# Fitting an antibody to a GFA family protein

The surface this antibody covers has three parts: a strand face bearing aromatic side chains, a loop with a proline and a methionine, and a short helix near the end of the chain. It belongs to a GFA family protein from Paracoccaceae, and the binder is an Fv made of heavy (HC) and light (LC) variable domains.

Target sequence: MTATRTGACLCGAVRYAAQTDATTLGACLCDQCRRHTGSLLVGLGVMADALRWDGAPATYRSSDWAERGFCPACGSTLFYRVTAGPMAGYTSLAAGTLDDTSGLVLTHEYYSDACTAYRLAGDHARITRAETIAKFSGAEG

Starting design: VH: QVQLVQSGAEVRKPGASVKVSCKASGDSFFLNLYSWVRQAPGQGLEWMGSIFLGKHFKAYAQKFQGRVTITADESTSTAYMELSSLRSEDTAIYYCARSDFDNFGMASWGKGTLVTVSS VL: DIQMTQSPSTLSASIGDRVTITCRASEGISNWLAWYQQKPGKAPKLLIYKASNLQSGAPSRFSGSGSGTDFTLTISSLQPDDFATYYCQQYVTSPQTFGGGTKLEIK

Structure prediction before any mutation:
């Protein structure tokens, strides 16, 4: 059964509704995710066509296959999106912008060895940089 | 070396549904992209859709949207494709395939499952 | 949808020949192109990914080239094992699409 997950940036200028049955979150500690957020990105995977926006996020093309979304007024990180390749349309919504995170569980952490200064606690799977690159691409996006 | 073991041949009447399974041997099922590709007799290859369970990614060819459902079960390392409202032109071999990397094509293929739709 | 046009549809050649097969995309796909070989009664086998990278285990006589809309698969010296049908495939966006195939026959 699909559900609606809603969220917004800090200032409320950009809001969204996502139709999804997803119950799991993934974290990413790659350089780009740390720089874009200032820490790490925890995301809810949704399809681009399952999202509706009120207000327009700004975007930055971070590679030939990906873009990153944020609020142009307040700077809130909103998403990472694949724009080319076999997973084009995949969107990772920044979990910190969700109105309600109940029922969501962190299951995977990518680039788990990229930052030693801080780590997420828990028994979720931790996938190193080498393992992540081997699974998804030869470069960070 | 990943092995993809598909379920056996199926015969169905028009209007029925069929569900084909694809069991992966090997690790990291949750972290791989699985695709379904069919081939009608004497014809070419046709991508139907893909699933990546760990990222909640699904994509379907528009042609099959509304009739095809692709799912996966991590506990059994099995991907599924269900095609409903079957027509005679859905008679085909249905392949599952795995992409090991998002920059790589479909490197591992199952042997295919023949689905025959006849009245 | 991105249409993939292969030519020729059928090609007759002799052992030892240099063979080329072409594939044209209806819009730019950068290098998101793969080539597959399929023998009768068998599943397709990946030969080339990302336009020009040889898949592990594929014979070195196969090579791919091209970018954008025009792509070529080359077999430098045809061997008996190479008589098969060849498909190109774009995977830059959904739906992923295949060319119509090129059947390579012994002359």
């Amino acid at each position: 059964m699909t559900a609606t997950r809603t969220g917004a940036c800090l200032c409320g200028a950009v809001r969204y509704a996502a139709q999804t049955d997803a119950t799991t979150l993934g974290a990413c500690l790659c350089d780009q995710c740390r720089r874009h957020t200032g820490s790490l990105l925890v995301g809810l995977g949704v399809m681009a066509d399952a999202l509706r926006w009120d207000g327009a996020p700004a975007t930055y093309r971070s590679s030939d296959w990906a873009e990153r979304g944020f609020c142009p007024a307040c700077g809130s990180t909103l998403f990472y999106r694949v724009t080319a390749g076999p997973m084009a349309g995949y969107t990772s919504l920044a979990a910190g912008t969700l109105d309600d995170t109940s029922g969501l569980v962190l299951t995977h952490e990518y680039y788990s060895d990229a930052c030693t200064a801080y780590r997420l606690a828990g028994d979720h799977a931790r996938i190193t940089r080498a393992e992540t690159i081997a699974k998804f691409s030869g470069a960070e996006g | 070396q990943v092995q993809l073991v598909q379920s056996g041949a199926e015969v169905r009447k028009p209007g029925a549904s069929v569900k084909v399974s694809c069991k992966a041997s090997g690790d990291s099922f949750f972290l791989n992209l699985y695709s379904w590709v069919r081939q009608a007799p004497g014809q070419g290859l046709e991508w139907m859709g893909s699933i990546f369970l760990g990222k909640h990614f699904k994509a379907y060819a528009q042609k099959f949207q509304g009739r095809v459902t692709i799912t996966a079960d991590e506990s059994t390392s099995t991907a599924y494709m269900e095609l409903s409202s079957l027509r005679s032109e859905d008679t085909a071999i249905y392949y599952c395939a795995r992409s090991d990397f998002d920059n790589f094509g479909m490197a591992s293929w199952g042997k295919g499952t023949l689905v025959t739709v006849s009245s | 949808d991105i249409q993939m046009t292969q030519s020729p549809s059928t090609l007759s050649a002799s052992i030892g020949d240099r063979v080329t097969i072409t594939c044209r995309a209806s819009e730019g796909i950068s290098n998101w192109l793969a080539w597959y070989q399929q023998k009768p009664g068998k599943a397709p086998k990946l030969l080339i990914y990302k336009a020009s990278n040889l898949q592990s285990g594929a014979p070195s006589r196969f090579s791919g080239s091209g970018s954008g809309t025009d792509f070529t698969l080359t077999i430098s010296s045809l061997q008996p094992d190479d008589f098969a049908t060849y498909y190109c495939q774009q995977y830059v966006t959904s739906p992923q699409t295949f060319g119509g195939g090129t059947k390579l026959e012994i002359k």

All structures and binding effects here come from computation, not from measurement. Numbering runs sequentially along each chain, and residues without an HC or LC label belong to the target. Each variant is built on the current lead, the best design so far, and compared with it.

## HC K55Y + HC D102S + LC L33F

HC Lys55 in CDR-H2 lies against Met87, Tyr90 and Phe136, while HC Asp102 in CDR-H3 touches Ser137. LC Leu33 in CDR-L1 has no steady target contact. The combination is predicted to favor complex formation and becomes the current lead.

HC Tyr55 keeps Met87 and Tyr90 and trades Phe136 for Tyr110. A ring may suit these greasy neighbors better than a charged lysine does. Neither of the other new residues makes steady contact, though either could contribute indirectly.

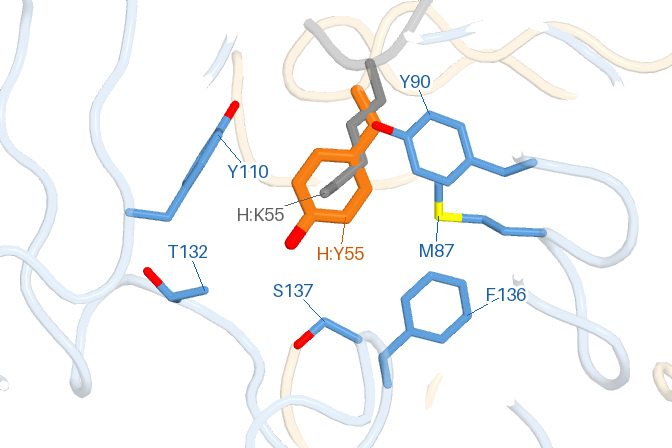
HC K55Y near Met87, Tyr90 and Tyr110, with the old side chain in gray, the new one in orange and target residues in blue. Only one of the repeated predictions is pictured each time, with dashes for its possible hydrogen bonds; the text follows the consensus of the predictions, so the two can differ.

## HC L31K + HC F52I

HC Leu31 in CDR-H1 rests on Tyr110 and Ile127, and HC Phe52 in CDR-H2 rests on Met87. Our model suggests that the pair hinders recognition of the target, so the lead stays.

HC Lys31 hydrogen-bonds to His108 and Tyr110 and reaches Phe136, but leaves Ile127. HC Ile52 still meets Met87. The new bonds may not repay the cost of putting a charge among rings and shrinking a nonpolar side chain.

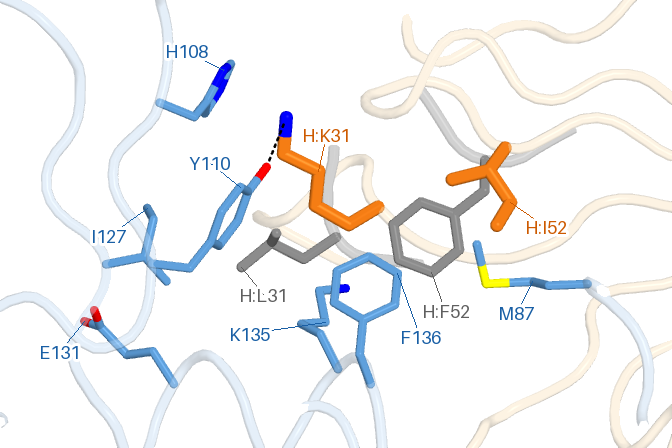
HC L31K + HC F52I with Met87, His108, Tyr110, Ile127 and Phe136.

## HC G54K + HC F57Y

Both positions sit in CDR-H2. HC Gly54 hydrogen-bonds through its backbone to Tyr110, and HC Phe57 nestles against Met47, Met87 and Tyr90. Here is the call for this variant: predicted binding is sharply down, and it is dropped.

The model cannot place this antibody reliably, so there are no new contacts to read. Crowding where glycine was, or a hydroxyl among the methionines, could be responsible.

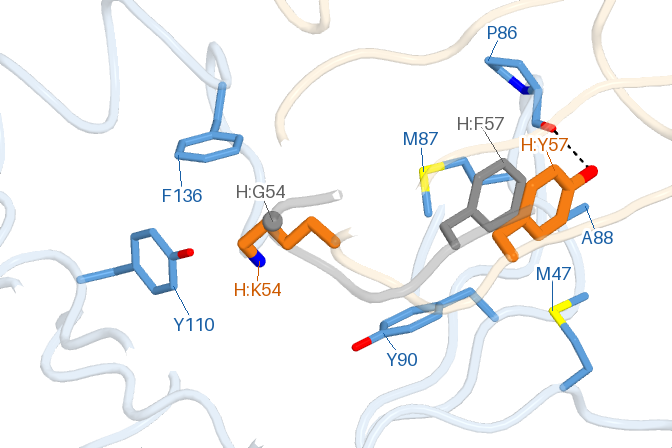
HC F57Y + HC G54K with Met47, Met87, Tyr90 and Tyr110.

## HC N32Y + HC H56N

HC Asn32 in CDR-H1 makes no lasting contact. HC His56 in CDR-H2 hydrogen-bonds to Asp21 and leans on it and Ala22. In the model, these replacements likely favor complex formation, and both enter the lead.

HC Tyr32 now lies against Lys135, whose long aliphatic stem makes a plausible partner for a ring. HC Asn56 only grazes Ala22 and Thr24. Elsewhere, HC Leu31 loses Ile127 and HC Tyr55 loses Tyr110, so the contacts explain the gain only in part.

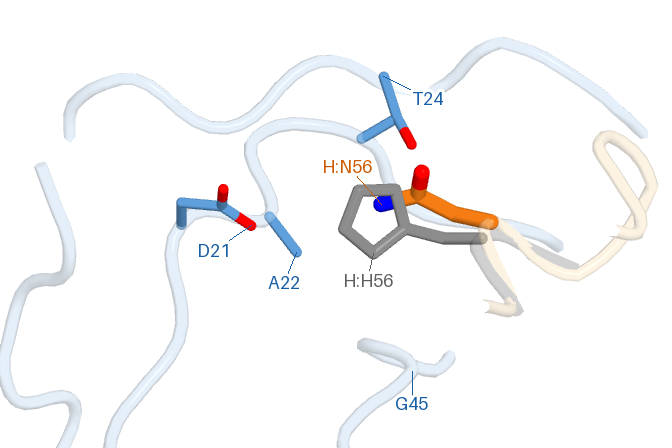
HC H56N beside Asp21, Ala22 and Thr24.

## LC W32Y + LC V92Y

LC Trp32 in CDR-L1 covers Trp65, Ala84 and Gly85. LC Val92 in CDR-L3 forms a backbone-to-backbone hydrogen bond with Gly85. Our model suggests that the pair has little effect on recognition, and the lead is unchanged.

LC Tyr32 gives up Trp65, while LC Tyr92 adds Ala84 and preserves the backbone bond. The loss and gain may cancel.

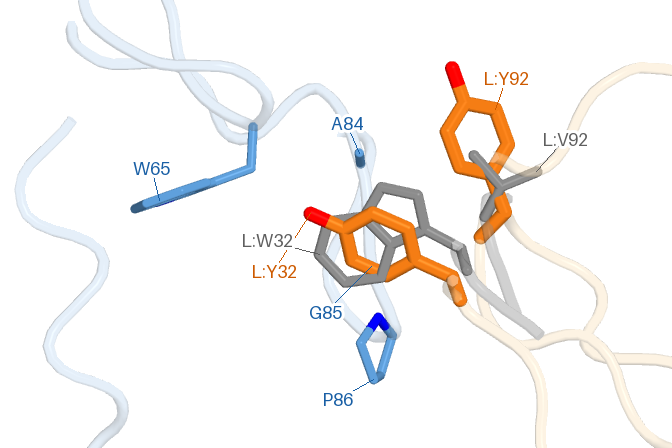
LC W32Y + LC V92Y with Trp65, Ala84, Gly85 and Pro86.

## HC F30N + HC Y55I + HC F57Y

HC Phe30 in CDR-H1 rests on His108. HC Tyr55 and HC Phe57 share Met87 and Tyr90, with the latter also touching Met47. The computed call is that binding is down, so none is kept.

HC Asn30 hydrogen-bonds to His108, HC Ile55 adds a backbone bond to Tyr90, and HC Tyr57 bonds to the Pro86 backbone. Both CDR-H2 residues keep their packing partners. Polar groups must shed water to form such bonds, which may make them a poor exchange for the two phenylalanines.

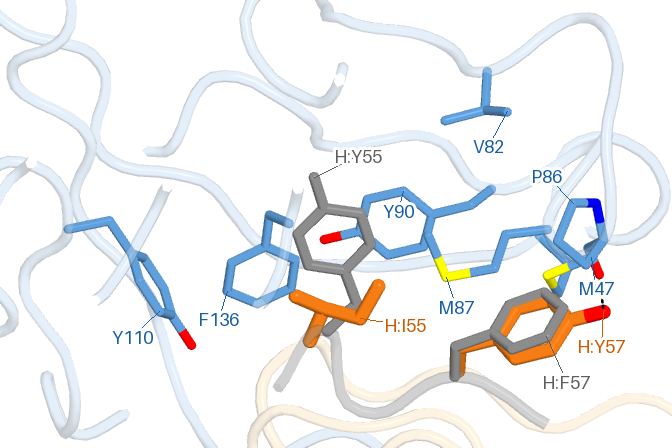
HC F57Y + HC Y55I with Met47, Pro86, Met87 and Tyr90.

## HC Y32F + HC G54E

HC Tyr32 touches Lys135, and HC Gly54 has its backbone bond to Tyr110. Changing both is predicted to disfavor complex formation, and the lead stands.

HC Phe32 loses steady contact, while HC Glu54 presses against His108 and Tyr110 and hydrogen-bonds to both. The penalty could come from partly burying a carboxylate, losing glycine's backbone freedom or letting go of Lys135.

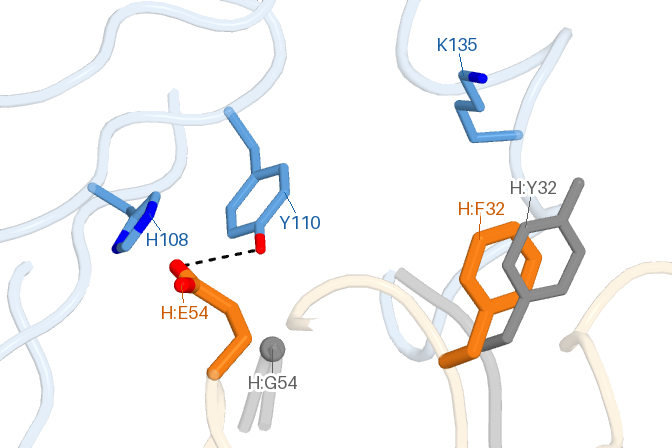
HC G54E + HC Y32F with His108, Tyr110 and Lys135.

## HC Y55I + HC F104Y

HC Tyr55 sits on Met87 and Tyr90, and HC Phe104 in CDR-H3 sits on Pro86. Our model suggests that recognition is about the same, so the lead is retained.

Both new residues keep those partners. HC Ile55 again makes a backbone bond to Tyr90, and HC Tyr104 bonds to the Ser137 backbone. Isoleucine seems tolerable, which points toward HC F30N or HC F57Y as the earlier trio's problem.

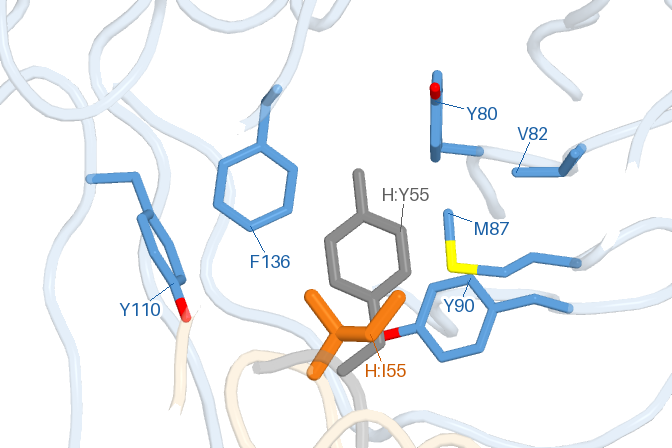
HC Y55I among Met87, Tyr90, Tyr110 and Phe136.

## HC Y55L + HC N56G + HC F101L

HC Tyr55 contacts Met87 and Tyr90, and HC Asn56 skims Ala22 and Thr24. HC Phe101 in CDR-H3 touches Met87 and Phe136 and pairs its backbone with that of Lys135. The prediction here is that binding is flat, and nothing carries forward.

HC Leu55 behaves like the isoleucine, and HC Gly56 makes no steady contact. HC Leu101 loses Met87 but keeps Phe136 and the backbone bond. Neither aromatic ring appears essential.

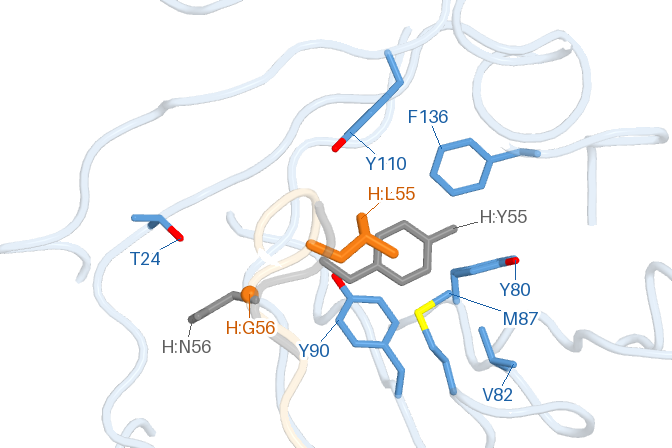
HC Y55L + HC N56G with Thr24, Met87 and Tyr90.

## HC Y32E + LC Y91S

HC Tyr32 lies along Lys135, and LC Tyr91 in CDR-L3 lies against Pro86. The modelled pair likely disfavors complex formation and is set aside.

HC Glu32 forms a salt bridge with Lys135, though HC Leu31 loses its contact with that lysine. LC Ser91 still touches Pro86. Salt bridges near water often yield little, and serine offers proline much less surface than a ring does, so either replacement could be at fault.

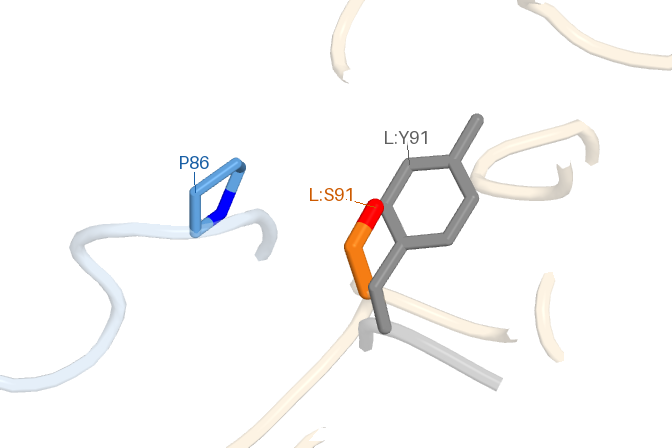
LC Y91S next to Pro86.

## HC L33V + HC F104Y + LC V92L

HC Leu33 in CDR-H1 and HC Phe104 both contact Pro86, while LC Val92 bonds to the Gly85 backbone. Our model suggests that this set hinders recognition, leaving the lead in place.

HC Val33 no longer reaches the target. HC Tyr104 adds Met87, and LC Leu92 adds Ala84 while keeping its bond. Elsewhere, HC Phe52 shifts from Phe136 to Pro86 and LC Trp32 loses Trp65. The shorter valine is a plausible cause, since HC F104Y appeared earlier without an overall penalty.

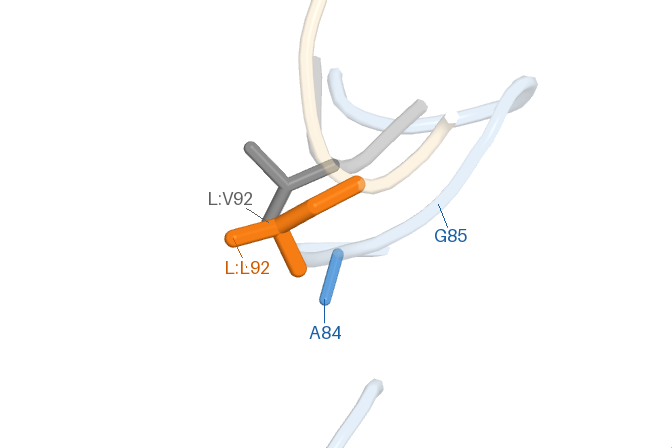
LC V92L beside Ala84 and Gly85.

## HC G54R + HC F101T + LC S94D

HC Gly54 bonds to Tyr110, HC Phe101 engages Met87, Lys135 and Phe136, and LC Ser94 in CDR-L3 brushes Pro86. The call is that predicted binding falls steeply, and the variant is discarded.

HC Arg54 keeps the backbone bond and lies against Tyr110 and Phe136, which HC Leu31 no longer touches. HC Thr101 leaves Met87 and moves its backbone pairing to Ser137. LC Asp94 remains marginal. Three variants with a charged residue replacing HC Gly54 have now fared worse, suggesting a preference for glycine, although each carries other changes.

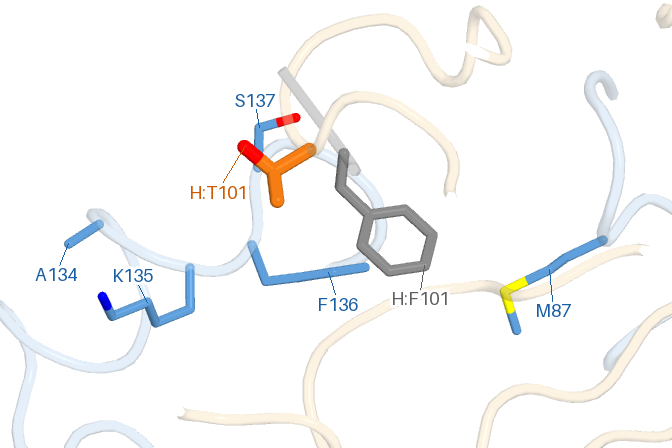
HC F101T with Met87, Lys135, Phe136 and Ser137.

## HC Y55H + HC K58R + HC F101S

HC Tyr55 rests on Met87 and Tyr90, HC Lys58 in CDR-H2 just reaches Met47, and HC Phe101 spans Met87, Lys135 and Phe136. This combination is expected to favor complex formation, and it becomes the current lead.

HC His55 keeps both partners and adds packing and a hydrogen bond with Tyr110. HC Ser101 retains Phe136 and bonds to Ser137, including its backbone, while HC Arg58 stays peripheral. HC Asn56 gains Ala22 and a bond to the Gly45 backbone. HC Leu31 moves toward His108, and both it and HC Tyr32 stop packing against Lys135. Compact polar side chains that bond while still packing may explain the gain, but the credit cannot be divided.

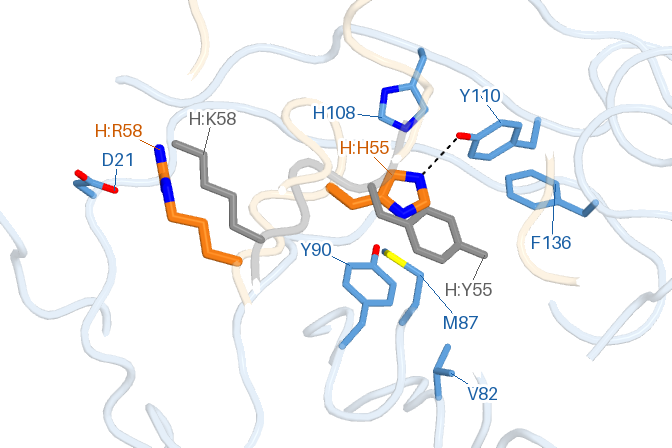
HC Y55H + HC K58R with Asp21, Met87, Tyr90 and Tyr110.

## HC S101V + HC F104L + LC Y91L

HC Ser101 bonds to Ser137 and touches Phe136, HC Phe104 now only grazes Ser137, and LC Tyr91 contacts Pro86. Our model suggests that the trio leaves recognition essentially unchanged, so the lead holds.

HC Val101 trades hydrogen bonds for packing along Lys135, Phe136 and Ser137, and HC Leu104 settles on Ser137. LC Leu91 keeps Pro86, which gains LC Gln96 as a neighbor and loses HC Leu33. New packing seems to offset what is lost.

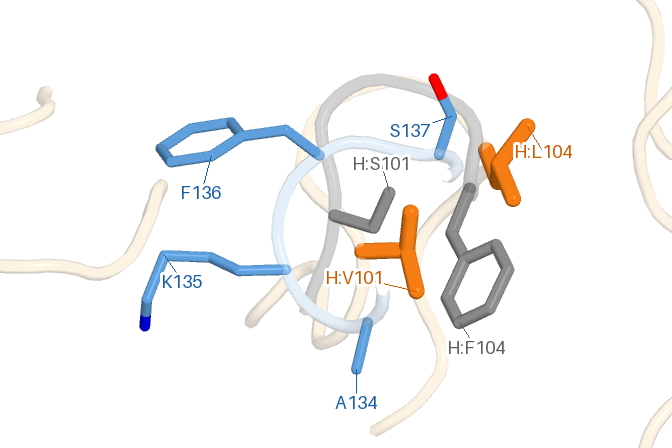
HC S101V + HC F104L along Ala134, Lys135, Phe136 and Ser137.

## HC F57L + LC V92P

HC Phe57 fits against Met47, Met87 and Tyr90, and LC Val92 makes its backbone bond with Gly85. The computed verdict is that binding is far down, and neither replacement is kept.

No trustworthy arrangement of the complex emerges. Leucine may underfill the space the ring occupies, while proline lacks an amide hydrogen and constrains the backbone. Either could undo the fit.

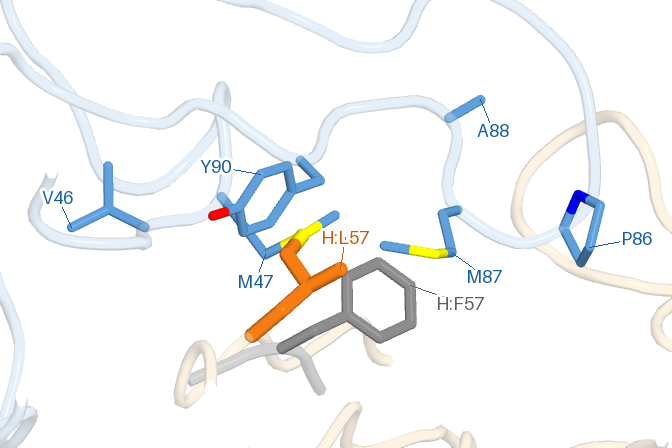
HC F57L with Met47, Met87 and Tyr90.

## HC Y32F + HC S102D + HC N103S

HC Tyr32 now only brushes Lys135, and HC Ser102 lightly touches Pro86, Lys135 and Phe136. HC Asn103 in CDR-H3 rests on Ser137 and bonds to its backbone. The set is predicted to disfavor complex formation, and the lead remains.

HC Phe32 packs against Lys135 and HC Phe104 gains Phe136, but HC Asp102 and HC Ser103 make no steady contact. Losing the asparagine's hold on Ser137 is a reasonable explanation, though HC Y32F has also appeared in another poorer variant.

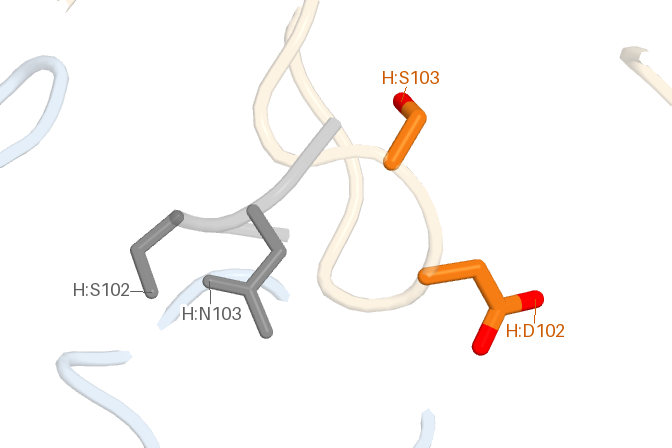
HC S102D + HC N103S, with the old binder laid onto the new pose and no target residue close enough to draw.

## The final design and what the target asks for

The best design carries HC N32Y + HC K55H + HC H56N + HC K58R + HC F101S + HC D102S + LC L33F. It is predicted to bind far better than the start, with a confidently modelled interface.

Final design: VH: QVQLVQSGAEVRKPGASVKVSCKASGDSFFLYLYSWVRQAPGQGLEWMGSIFLGHNFRAYAQKFQGRVTITADESTSTAYMELSSLRSEDTAIYYCARSDSSNFGMASWGKGTLVTVSS VL: DIQMTQSPSTLSASIGDRVTITCRASEGISNWFAWYQQKPGKAPKLLIYKASNLQSGAPSRFSGSGSGTDFTLTISSLQPDDFATYYCQQYVTSPQTFGGGTKLEIK

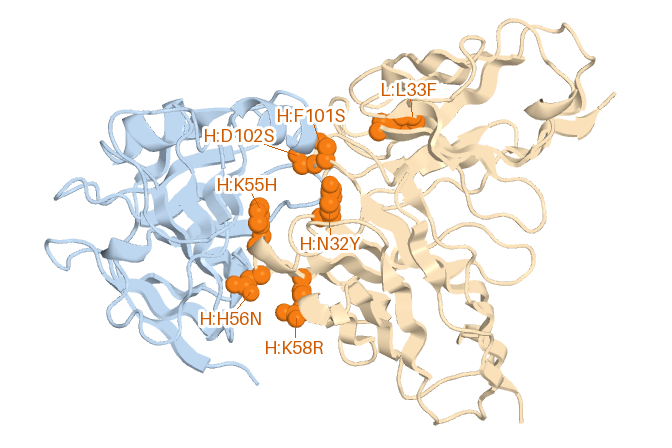
The whole final complex, with the target in pale blue, the binder in pale orange and side chains that differ from the start as orange spheres.

The predictions favor nonpolar cover for the loop and strand face: HC Phe57 against Met47, Met87 and Tyr90, HC Phe52 on Met87, and HC Phe30 and HC Leu31 at His108. Around Pro86 they favor sizable side chains, namely HC Leu33, an aromatic at LC 32, and tyrosine or leucine at LC 91. LC 92 appears to need a backbone that can bond to Gly85.

Polar groups are favored at particular spots: HC His55 at Tyr110, HC Asn56 at Gly45, and HC Ser101 and HC Asn103 at Ser137. HC 55 and HC 101 also seem to accept aliphatic residues, while tyrosine is the best-supported choice at HC 32.

With the caution that every replacement was tested alongside others, the predictions argue against charges at HC 31 or HC 54, replacing HC Phe57, and proline at LC 92. They also discourage giving up nonpolar packing simply to gain a hydrogen bond or salt bridge.